# Side-chain swaps in a nanobody against a CarD-like protein

The target is a CarD-like/TRCF RNAP-interacting domain-containing protein from Clostridia, possibly a single domain of it.

Target sequence: MFKKGEYILYGTVGVCQVEGISKPDFSNNDKVYYSLVPKFDQDTTIYIPVDSPKVKMREIMTRQEAEQFILALPSVEGKQYANDKERPQAYRQILESGDCTELASMIKEISEMEQNRRGKGKPLSIRERDGVKSARKLLFGELATALDICPEEIPDYITSQIGEA

Starting nanobody, numbered sequentially along the chain: QVQLQESGGGVVGPGGSLRLACAFSGRTVMITYSAWFRQTPGEERDFVAAIDWKSNSPSYGDFVEGRFTITRDNAKNTVNLQMNFLKPEDTADYYCAAARIVADDSIIIYWGQGTQVTVSS

Predicted complex (target, then binder):
Amino acid sequence: MFKKGEYILYGTVGVCQVEGISKPDFSNNDKVYYSLVPKFDQDTTIYIPVDSPKVKMREIMTRQEAEQFILALPSVEGKQYANDKERPQAYRQILESGDCTELASMIKEISEMEQNRRGKGKPLSIRERDGVKSARKLLFGELATALDICPEEIPDYITSQIGEA
Amino acid sequence: QVQLQESGGGVVGPGGSLRLACAFSGRTVMITYSAWFRQTPGEERDFVAAIDWKSNSPSYGDFVEGRFTITRDNAKNTVNLQMNFLKPEDTADYYCAAARIVADDSIIIYWGQGTQVTVSS
């Protein structure tokens, strides 16, 4: 059970703060809801039934966990796919899981692909660009919240800790 | 993403009328219903009116008592709140909202910036 004021990762939306637990006035049922506000989109409120959330929800990393995760980033390898047809479902699953190591692996794989194609004039596809953008939003948003810095500072922070972003 | 822009707020005497408008842009096809809420400082937002985008059926908070009418202009992607017979207790910030209902009764609400309505004697 999450408490008012806690930060959680909510599905592909990313980091949200729990604003409360209530029955919304506009609902037509007796369900009790979490009210969540995305940390980086304050013009949105999300109401989630407490009893049967379909979307994965978890507490974000602590500051110490985030610092250890960053120190471990050099050991995370970009996942390789034998068949390009596997990527769309794999990306969706990684994004829906919210697993930080899987998100980092996805970002590294797409970054390596971009570097390999830059000398050949082949840009990332829309799916690849959207995928890396989404993965960064989730991962850097959580790290930024845990470290109490802006998401835009995360690449420089990572470089300062391990020498690469 | 859905963006909402309110307009039409202002100052009016008791018994007067105002018409609020909310313009929607972005991915509006996802919207299930839209609504107006109001808020006075230090209080939670009060439900004023809603309109279902599929049926065009309106609903109202009890305090409205037939004085307000919510309508939707599908062609212009706008929702309007006609407020008549205004009372000093109607003074508040009025917020437009758009709601998307997803599987398992989860609700995503997009909020506007608000427009001030002041009813002064």
């Amino acid at each position: 059970m999450f408490k008012k004021g806690e930060y959680i990762l909510y599905g592909t939306v990313g980091v949200c703060q729990v604003e409360g637990i209530s029955k919304p006035d506009f609902s037509n049922n007796d369900k009790v809801y979490y009210s969540l506000v995305p940390k980086f989109d304050q013009d949105t409120t999300i109401y989630i039934p407490v009893d049967s959330p379909k979307v994965k929800m978890r507490e974000i990393m602590t500051r110490q966990e985030a610092e250890q995760f960053i120190l471990a980033l050099p050991s995370v390898e970009g996942k390789q796919y034998a068949n390009d047809k596997e990527r769309p479902q794999a990306y969706r699953q990684i994004l829906e899981s919210g697993d930080c190591t899987e998100l980092a692996s996805m970002i590294k794989e797409i970054s390596e692909m971009e570097q390999n194609r830059r000398g050949k004039g082949k840009p990332l596809s829309i799916r690849e660009r959207d995928g890396v953008k989404s993965a960064r939003k989730l991962l850097f948003g959580e790290l930024a919240t845990a470290l109490d810095i802006c998401p835009e500072e995360i690449p420089d922070y990572i470089t300062s800790q391990i020498g690469e972003a | 993403q859905v963006q909402l822009q309110e307009s039409g707020g202002g100052v009016v005497g008791p018994g007067g009328s105002l018409r609020l408008a909310c313009a929607f842009s972005g991915r509006t096809v996802m919207i299930t219903y839209s609504a107006w809420f109001r808020q006075t400082p230090g209080e939670e937002r009060d439900f004023v009116a809603a309109i279902d985008w599929k049926s065009n059926s309106p609903s109202y908070g009890d305090f409205v008592e037939g004085r307000f009418t919510i309508t939707r202009d599908n062609a212009k992607n706008t929702v309007n709140l006609q407020m008549n017979f205004l009372k000093p207790e109607d003074t508040a910030d009025y917020y437009c909202a758009a709601a998307r209902i997803v599987a398992d009764d989860s609700i995503i609400i997009y909020w506007g910036q608000g427009t001030q309505v002041t009813v002064s004697s």

All structures and binding outcomes here come from computation, and none has been measured.

## The CDR3 strand, with CDR1 and CDR2

I107N, in CDR3, ranks far lower than the starting design, which remains the baseline. The backbone of Ile107 hydrogen-bonds to that of target Tyr47, whereas the Asn107 variant cannot be placed reliably on the target. Asparagine has the same backbone groups, so the loss probably reflects a need for a nonpolar, strand-favoring side chain.

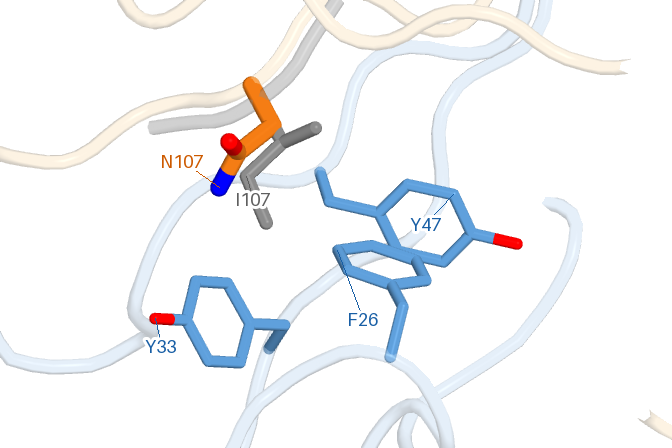
I107N beside target Phe26, Tyr33 and Tyr47, with the old side chain in gray, the new one in orange and target residues in blue. Here and below, any dashes link polar atoms that lie close in one sampled model; the text goes by what most predictions agree on, which may be fewer bonds.

Y33I, in the binder's CDR1, is predicted to be harmless, but brings no gain and is not kept. Tyrosine and isoleucine both merely graze target Phe26, suggesting that the binder's ring and hydroxyl contribute little in this baseline.

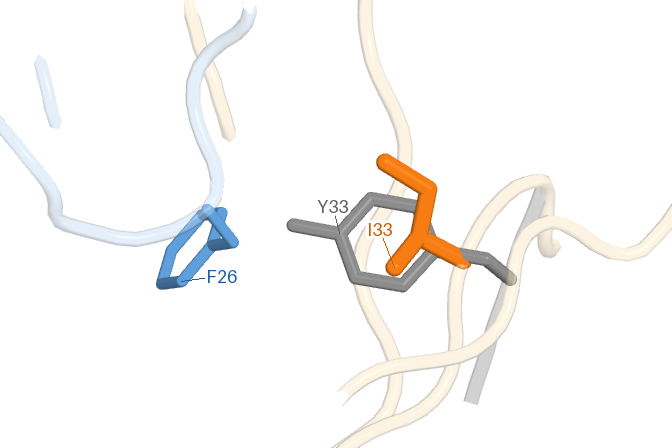
The binder's Y33I swap beside target Phe26.

With N56G in CDR2 and S106I in CDR3, predicted affinity increases, and this variant becomes the baseline. Position 56 has no lasting contact with the target before or after. Ser106 only brushes target Tyr47, Ile48 and Pro49, while Ile106 settles against Ile48. That hydrophobic contact is a plausible source of the gain, although the effects of the two swaps cannot be separated.

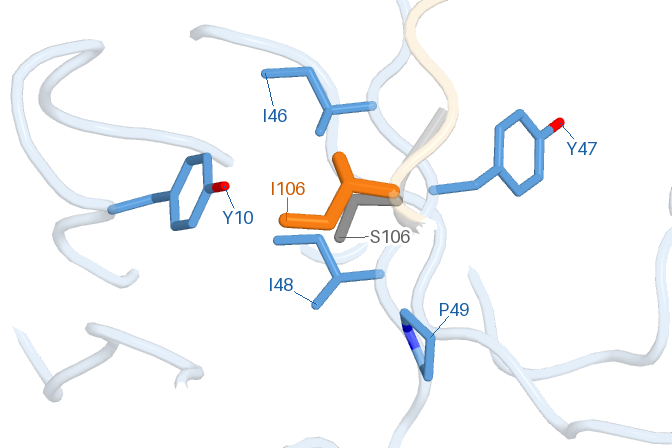
S106I with target Tyr10, Ile46, Tyr47, Ile48 and Pro49.

Combining Y33H with I106L is predicted to be very harmful, and neither is kept. Binder His33 skims target Phe26 as the tyrosine does, and Leu106 still rests on target Ile48. The losses appear next door: Asp105 gives up its backbone hydrogen bond to target Tyr33, and Ile107 leaves target Phe26. Leucine branches farther from the backbone than isoleucine and may shift the strand, but the histidine could also contribute.

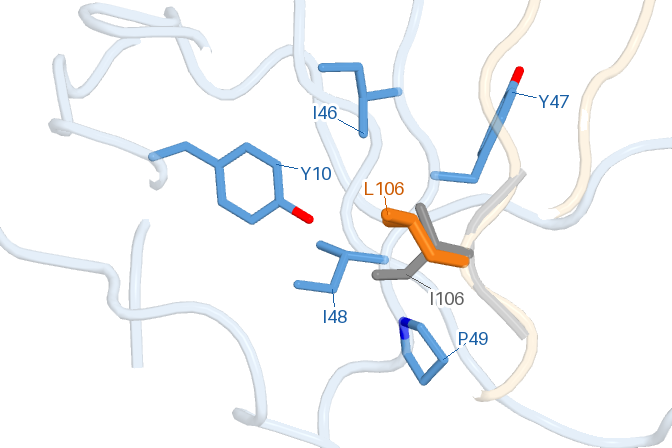
I106L with target Tyr10 and the stretch from Ile46 to Pro49.

I106F alone sharply decreases predicted affinity, so Ile106 stays. The isoleucine fits against target Ile48, but phenylalanine yields no trustworthy model of the complex. Hydrophobicity alone seems insufficient here, perhaps because a rigid ring is too large for the space.

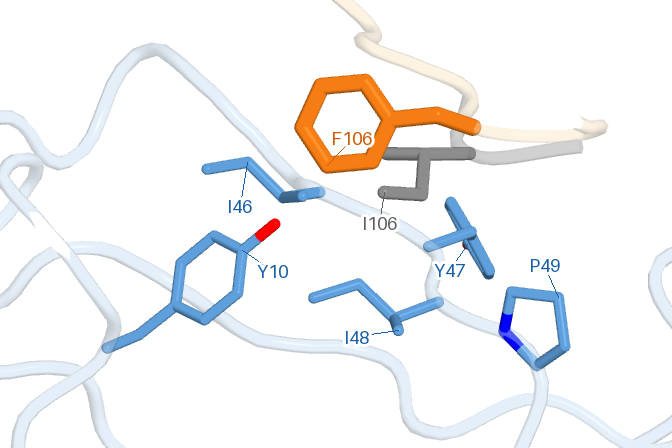
I106F among target Tyr10, Ile46, Tyr47, Ile48 and Pro49.

The variant carrying I106L and I107L ranks far below the baseline and is dropped. In the baseline, Ile106 meets target Ile48, while Ile107 lies against target Phe26 and Tyr33 and pairs with the Tyr47 backbone. With two leucines, the binding arrangement becomes uncertain. Leucine and isoleucine are isomers, which points to shape: branching at the beta carbon, next to the backbone, favors an extended strand.

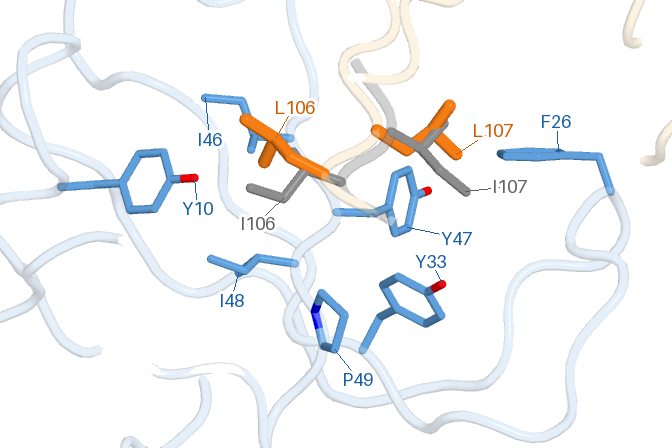
I106L and I107L with target residues including Phe26, Tyr33, Tyr47 and Ile48.

## The acidic pair in CDR3 and the adjoining strand

D105Y is predicted to be harmful and is not adopted. Asp105 forms a salt bridge with target Lys31 and a backbone hydrogen bond to target Tyr33. Tyr105 loses both and leans on target Pro49. Binder Ile108 and Tyr110 gain contacts with target Ile46 and Thr44, respectively, but these apparently do not repay the lost polar interactions.

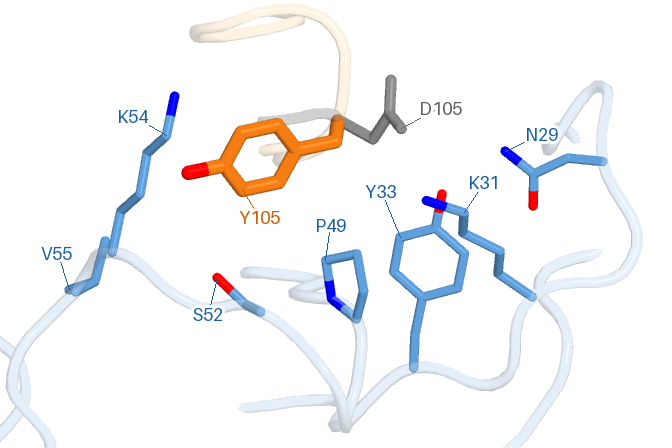
D105Y with target residues including Lys31, Tyr33, Pro49 and Lys54.

Predicted affinity decreases steeply with I106E and I107L, leaving the baseline as it is. The two isoleucines reach target Ile48, Phe26 and Tyr33, while their replacements give no dependable structure to inspect. A charge beside nonpolar Ile48 is likely to be costly, though the leucine at 107 may share the blame.

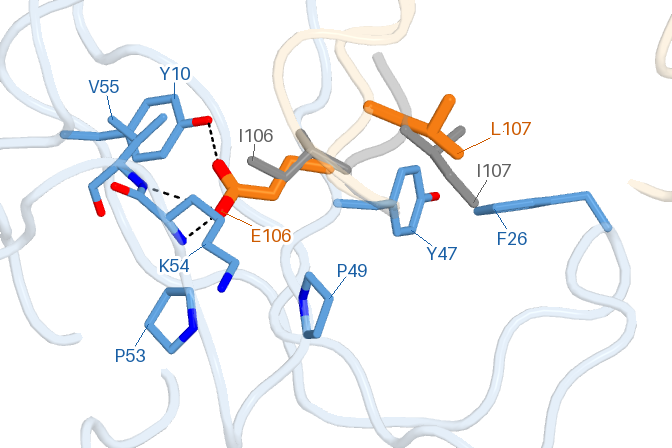
I106E and I107L with target residues including Tyr10, Phe26, Tyr47 and Pro49.

D105F ranks much lower, and Asp105 is retained. The ring contacts target Pro49 and Val55 in place of the links to target Lys31 and Tyr33. Binder Ile108 picks up target Ile46, but Ile106 comes away from target Ile48. That additional loss may explain why phenylalanine fares worse than tyrosine, although neither can supply the negative charge.

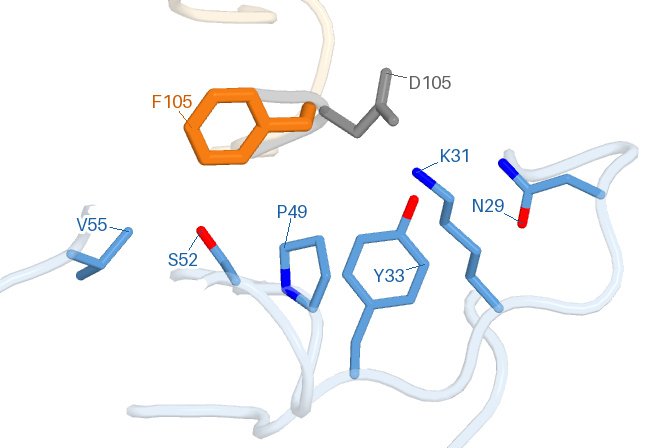
D105F with target residues including Lys31, Tyr33, Pro49 and Val55.

Together, D104E and I109L leave predicted affinity about level and are not carried forward. Glu104 touches target Lys54 more lightly than Asp104 does. Leu109 preserves the isoleucine's contacts with target Phe26 and Tyr47 and its backbone pairing with Thr45. Elsewhere, Ala103 gains a backbone hydrogen bond to target Lys54, and Asp105 adds a salt bridge to that lysine and a contact with target Pro49. Ile106 loses target Ile48, so gains and losses may cancel.

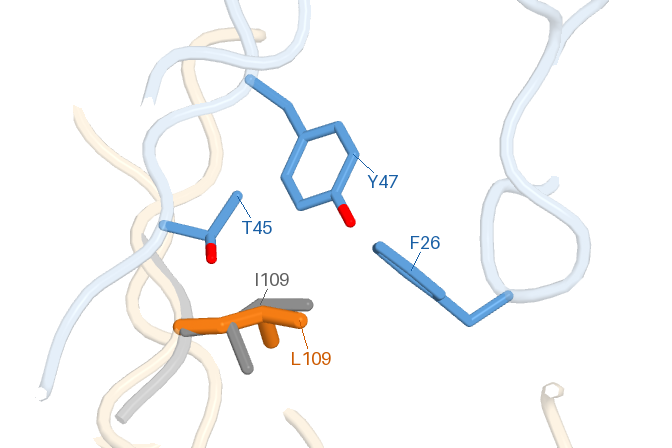
I109L beside target Phe26, Thr45 and Tyr47.

D105G with I107V ranks lower, and both swaps are discarded. Gly105 keeps the backbone hydrogen bond to target Tyr33 but has no side chain to reach Lys31. Val107 holds target Phe26 and the Tyr47 backbone, yet no longer meets target Tyr33. Binder Phe37 and Ile109 also lose Phe26, while Ile108 and Tyr110 gain target Ile46 and Thr44. The missing charge, the thinner hydrophobic cover or both could account for the decline.

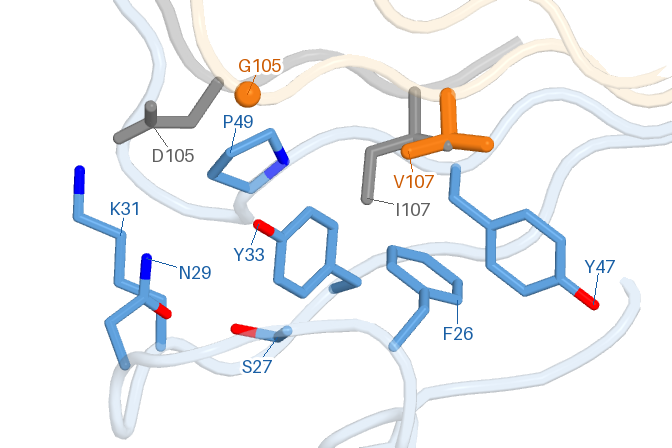
D105G and I107V with target residues including Phe26, Lys31, Tyr33 and Tyr47.

## Around target Phe26, Thr44 and Lys54

I109V is predicted to be helpful and enters the baseline. Valine keeps the contacts with target Phe26 and Tyr47 and the backbone hydrogen bonding to Thr45. In addition, binder Ala99 now reaches Phe26, and Ile107 lies against Tyr47. Removing one carbon while keeping the beta branch may let these neighbors sit closer to the target.

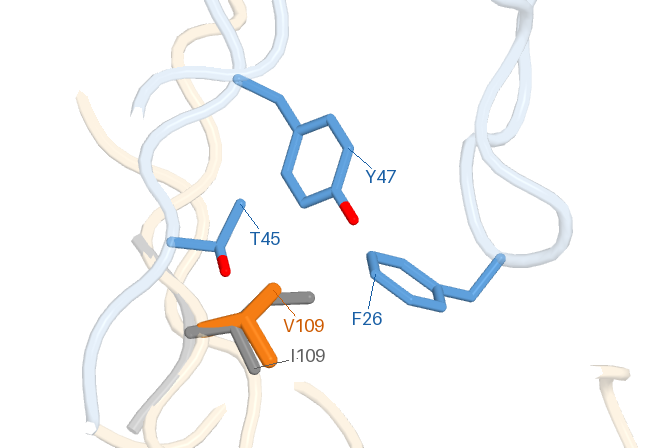
I109V beside target Phe26, Thr45 and Tyr47.

Against this baseline, D105Y plus Y110F decreases predicted affinity and is set aside. Here Tyr105 retains the backbone hydrogen bond to target Tyr33 and rests on Pro49 and Lys54, but the Lys31 salt bridge is gone. Phe110 sits firmly on target Thr44, where Tyr110 only skims Asp43 and Thr44, and binder Ile108 gains target Ile46. Once again, added packing seems a poor substitute for the aspartate.

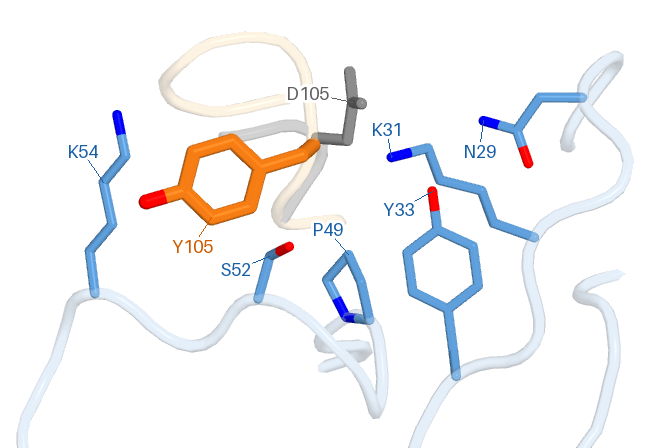
D105Y with target Asn29, Lys31, Tyr33, Pro49, Ser52 and Lys54.

D104E and Y110M are predicted to be harmless as a pair, and the baseline stands. Asp104 has only glancing contact with target Pro49, Ser52 and Lys54, whereas the longer Glu104 lies along Lys54 and forms a salt bridge. Met110 stays as loosely associated with target Asp43 and Thr44 as tyrosine, and Ile107 loses a contact with target Ser27. The new bridge brings no net benefit, possibly because water competes for these charges.

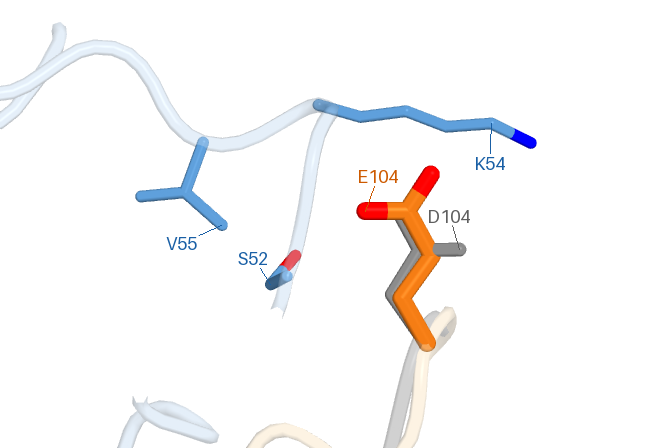
D104E near target Ser52, Lys54 and Val55.

A variant with D104W and Y110T ranks about even with the baseline and does not replace it. Trp104 makes fuller contact with target Lys54 than aspartate does, while Thr110 keeps just a light touch on target Asp43. Binder Ala99 loses target Phe26, and Ile107 loses target Ser27. Tolerance of such different chemistry suggests that position 104, unlike 105, has little need for a charge.

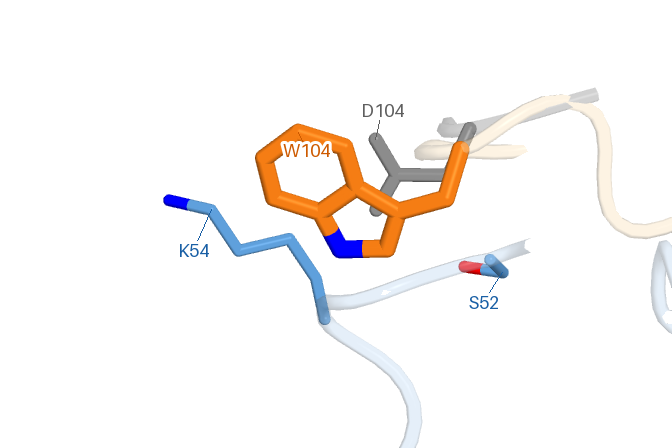
D104W near target Ser52 and Lys54.

Predicted affinity decreases when Y33V accompanies I107V, so neither is kept. In this baseline, binder Tyr33 hydrogen-bonds to target Asn28, whereas Val33 makes no persistent contact. Ile107 spans target Phe26, Ser27, Tyr33 and Tyr47, but Val107 retains only Phe26 and the backbone pairing with Tyr47. Valine may be too short for this site, though the lost CDR1 hydrogen bond could matter too.

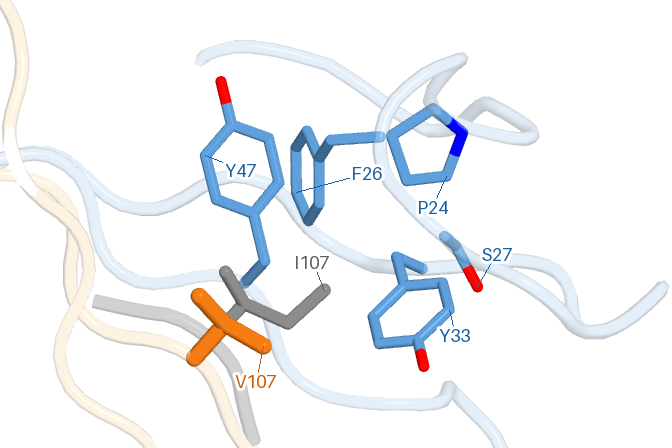
I107V with target Pro24, Phe26, Ser27, Tyr33 and Tyr47.

The CDR3 swaps A99L and I101F together rank higher, and both join the baseline. Leu99 meets target Phe26 as alanine does, with more nonpolar surface to offer. Ile101 has no stable contact, while Phe101 brushes target Phe26, Ser27 and Asn28. Binder Tyr110 settles onto target Thr44, although binder Phe47 leaves target Asp25 and Ile107 loses its side-chain contact with target Tyr47. Fuller coverage of the Phe26 loop may explain the gain, but neither swap can be credited alone.

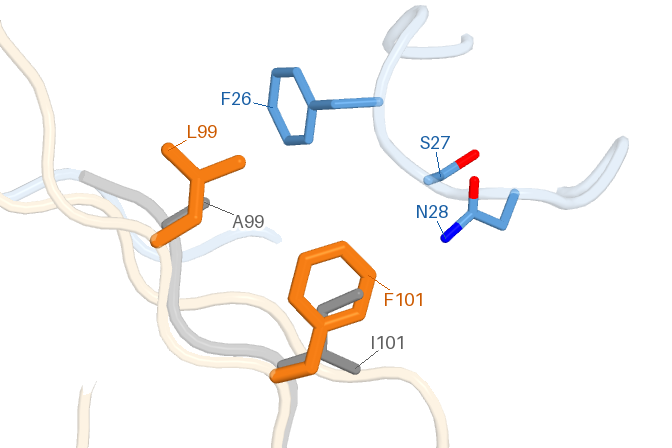
A99L and I101F beside target Phe26, Ser27 and Asn28.

Y110G is predicted to be severely harmful, so Tyr110 remains. The tyrosine rests on target Thr44, while the glycine variant has no reliable placement. Methionine and threonine are tolerated here in paired swaps on the previous baseline, so the lost ring may not be the main problem. More likely, glycine's flexibility loosens the backbone between Val109 and Trp111, both of which hydrogen-bond to the target.

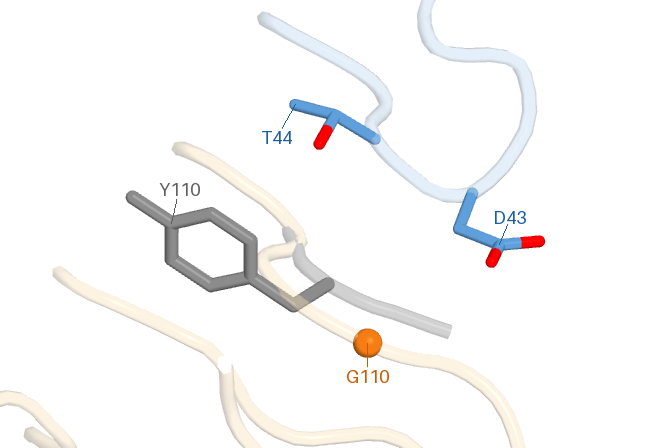
Y110G beside target Asp43 and Thr44.

## The whole interface

The best design overall carries N56G, A99L, I101F, S106I and I109V. It ranks far higher than the start, and its interface is predicted with confidence.

Final sequence: QVQLQESGGGVVGPGGSLRLACAFSGRTVMITYSAWFRQTPGEERDFVAAIDWKSGSPSYGDFVEGRFTITRDNAKNTVNLQMNFLKPEDTADYYCAALRFVADDIIIVYWGQGTQVTVSS

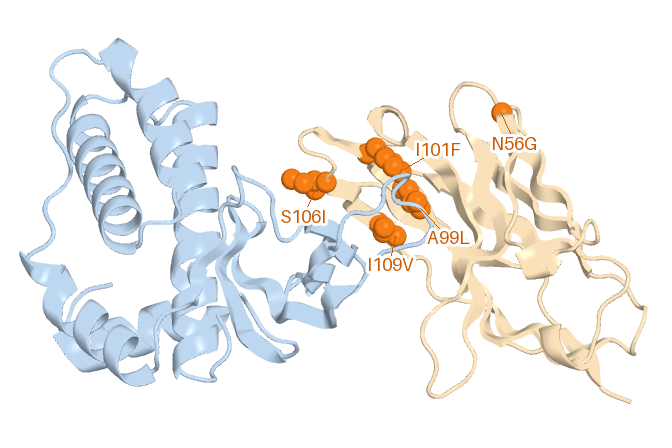
The final complex, with the target in pale blue, the binder in pale orange and side chains that differ from the start as orange spheres.

The predictions favor a CDR3 that runs as a strand alongside the target, with binder Ile107, Val109 and framework Trp111 pairing their backbones with target Tyr47, Thr45 and Asp43. Trp111 also lies against target Asp43 and Thr44 and hydrogen-bonds to Thr45, and binder Gln113 hydrogen-bonds to Asp43, although no variant tests these framework residues.

Along the strand, the preferred side chains are nonpolar and beta-branched: isoleucine at 106 against target Ile48, isoleucine at 107 against target Phe26 and Ser27, and the smaller valine at 109 against target Phe26 and Tyr47. Binder Phe37 and Leu99 complete the hydrophobic cluster around Phe26. Position 105 does best as aspartate, paired with target Lys31, while 104 and 110 accept varied side chains.

The predictions argue against trading the charge at 105 for an aromatic ring, and against phenylalanine at 106, asparagine at 107 or glycine at 110. Leucine or glutamate at 106 and leucine or valine at 107 also look unfavorable, though that evidence comes only from combined swaps.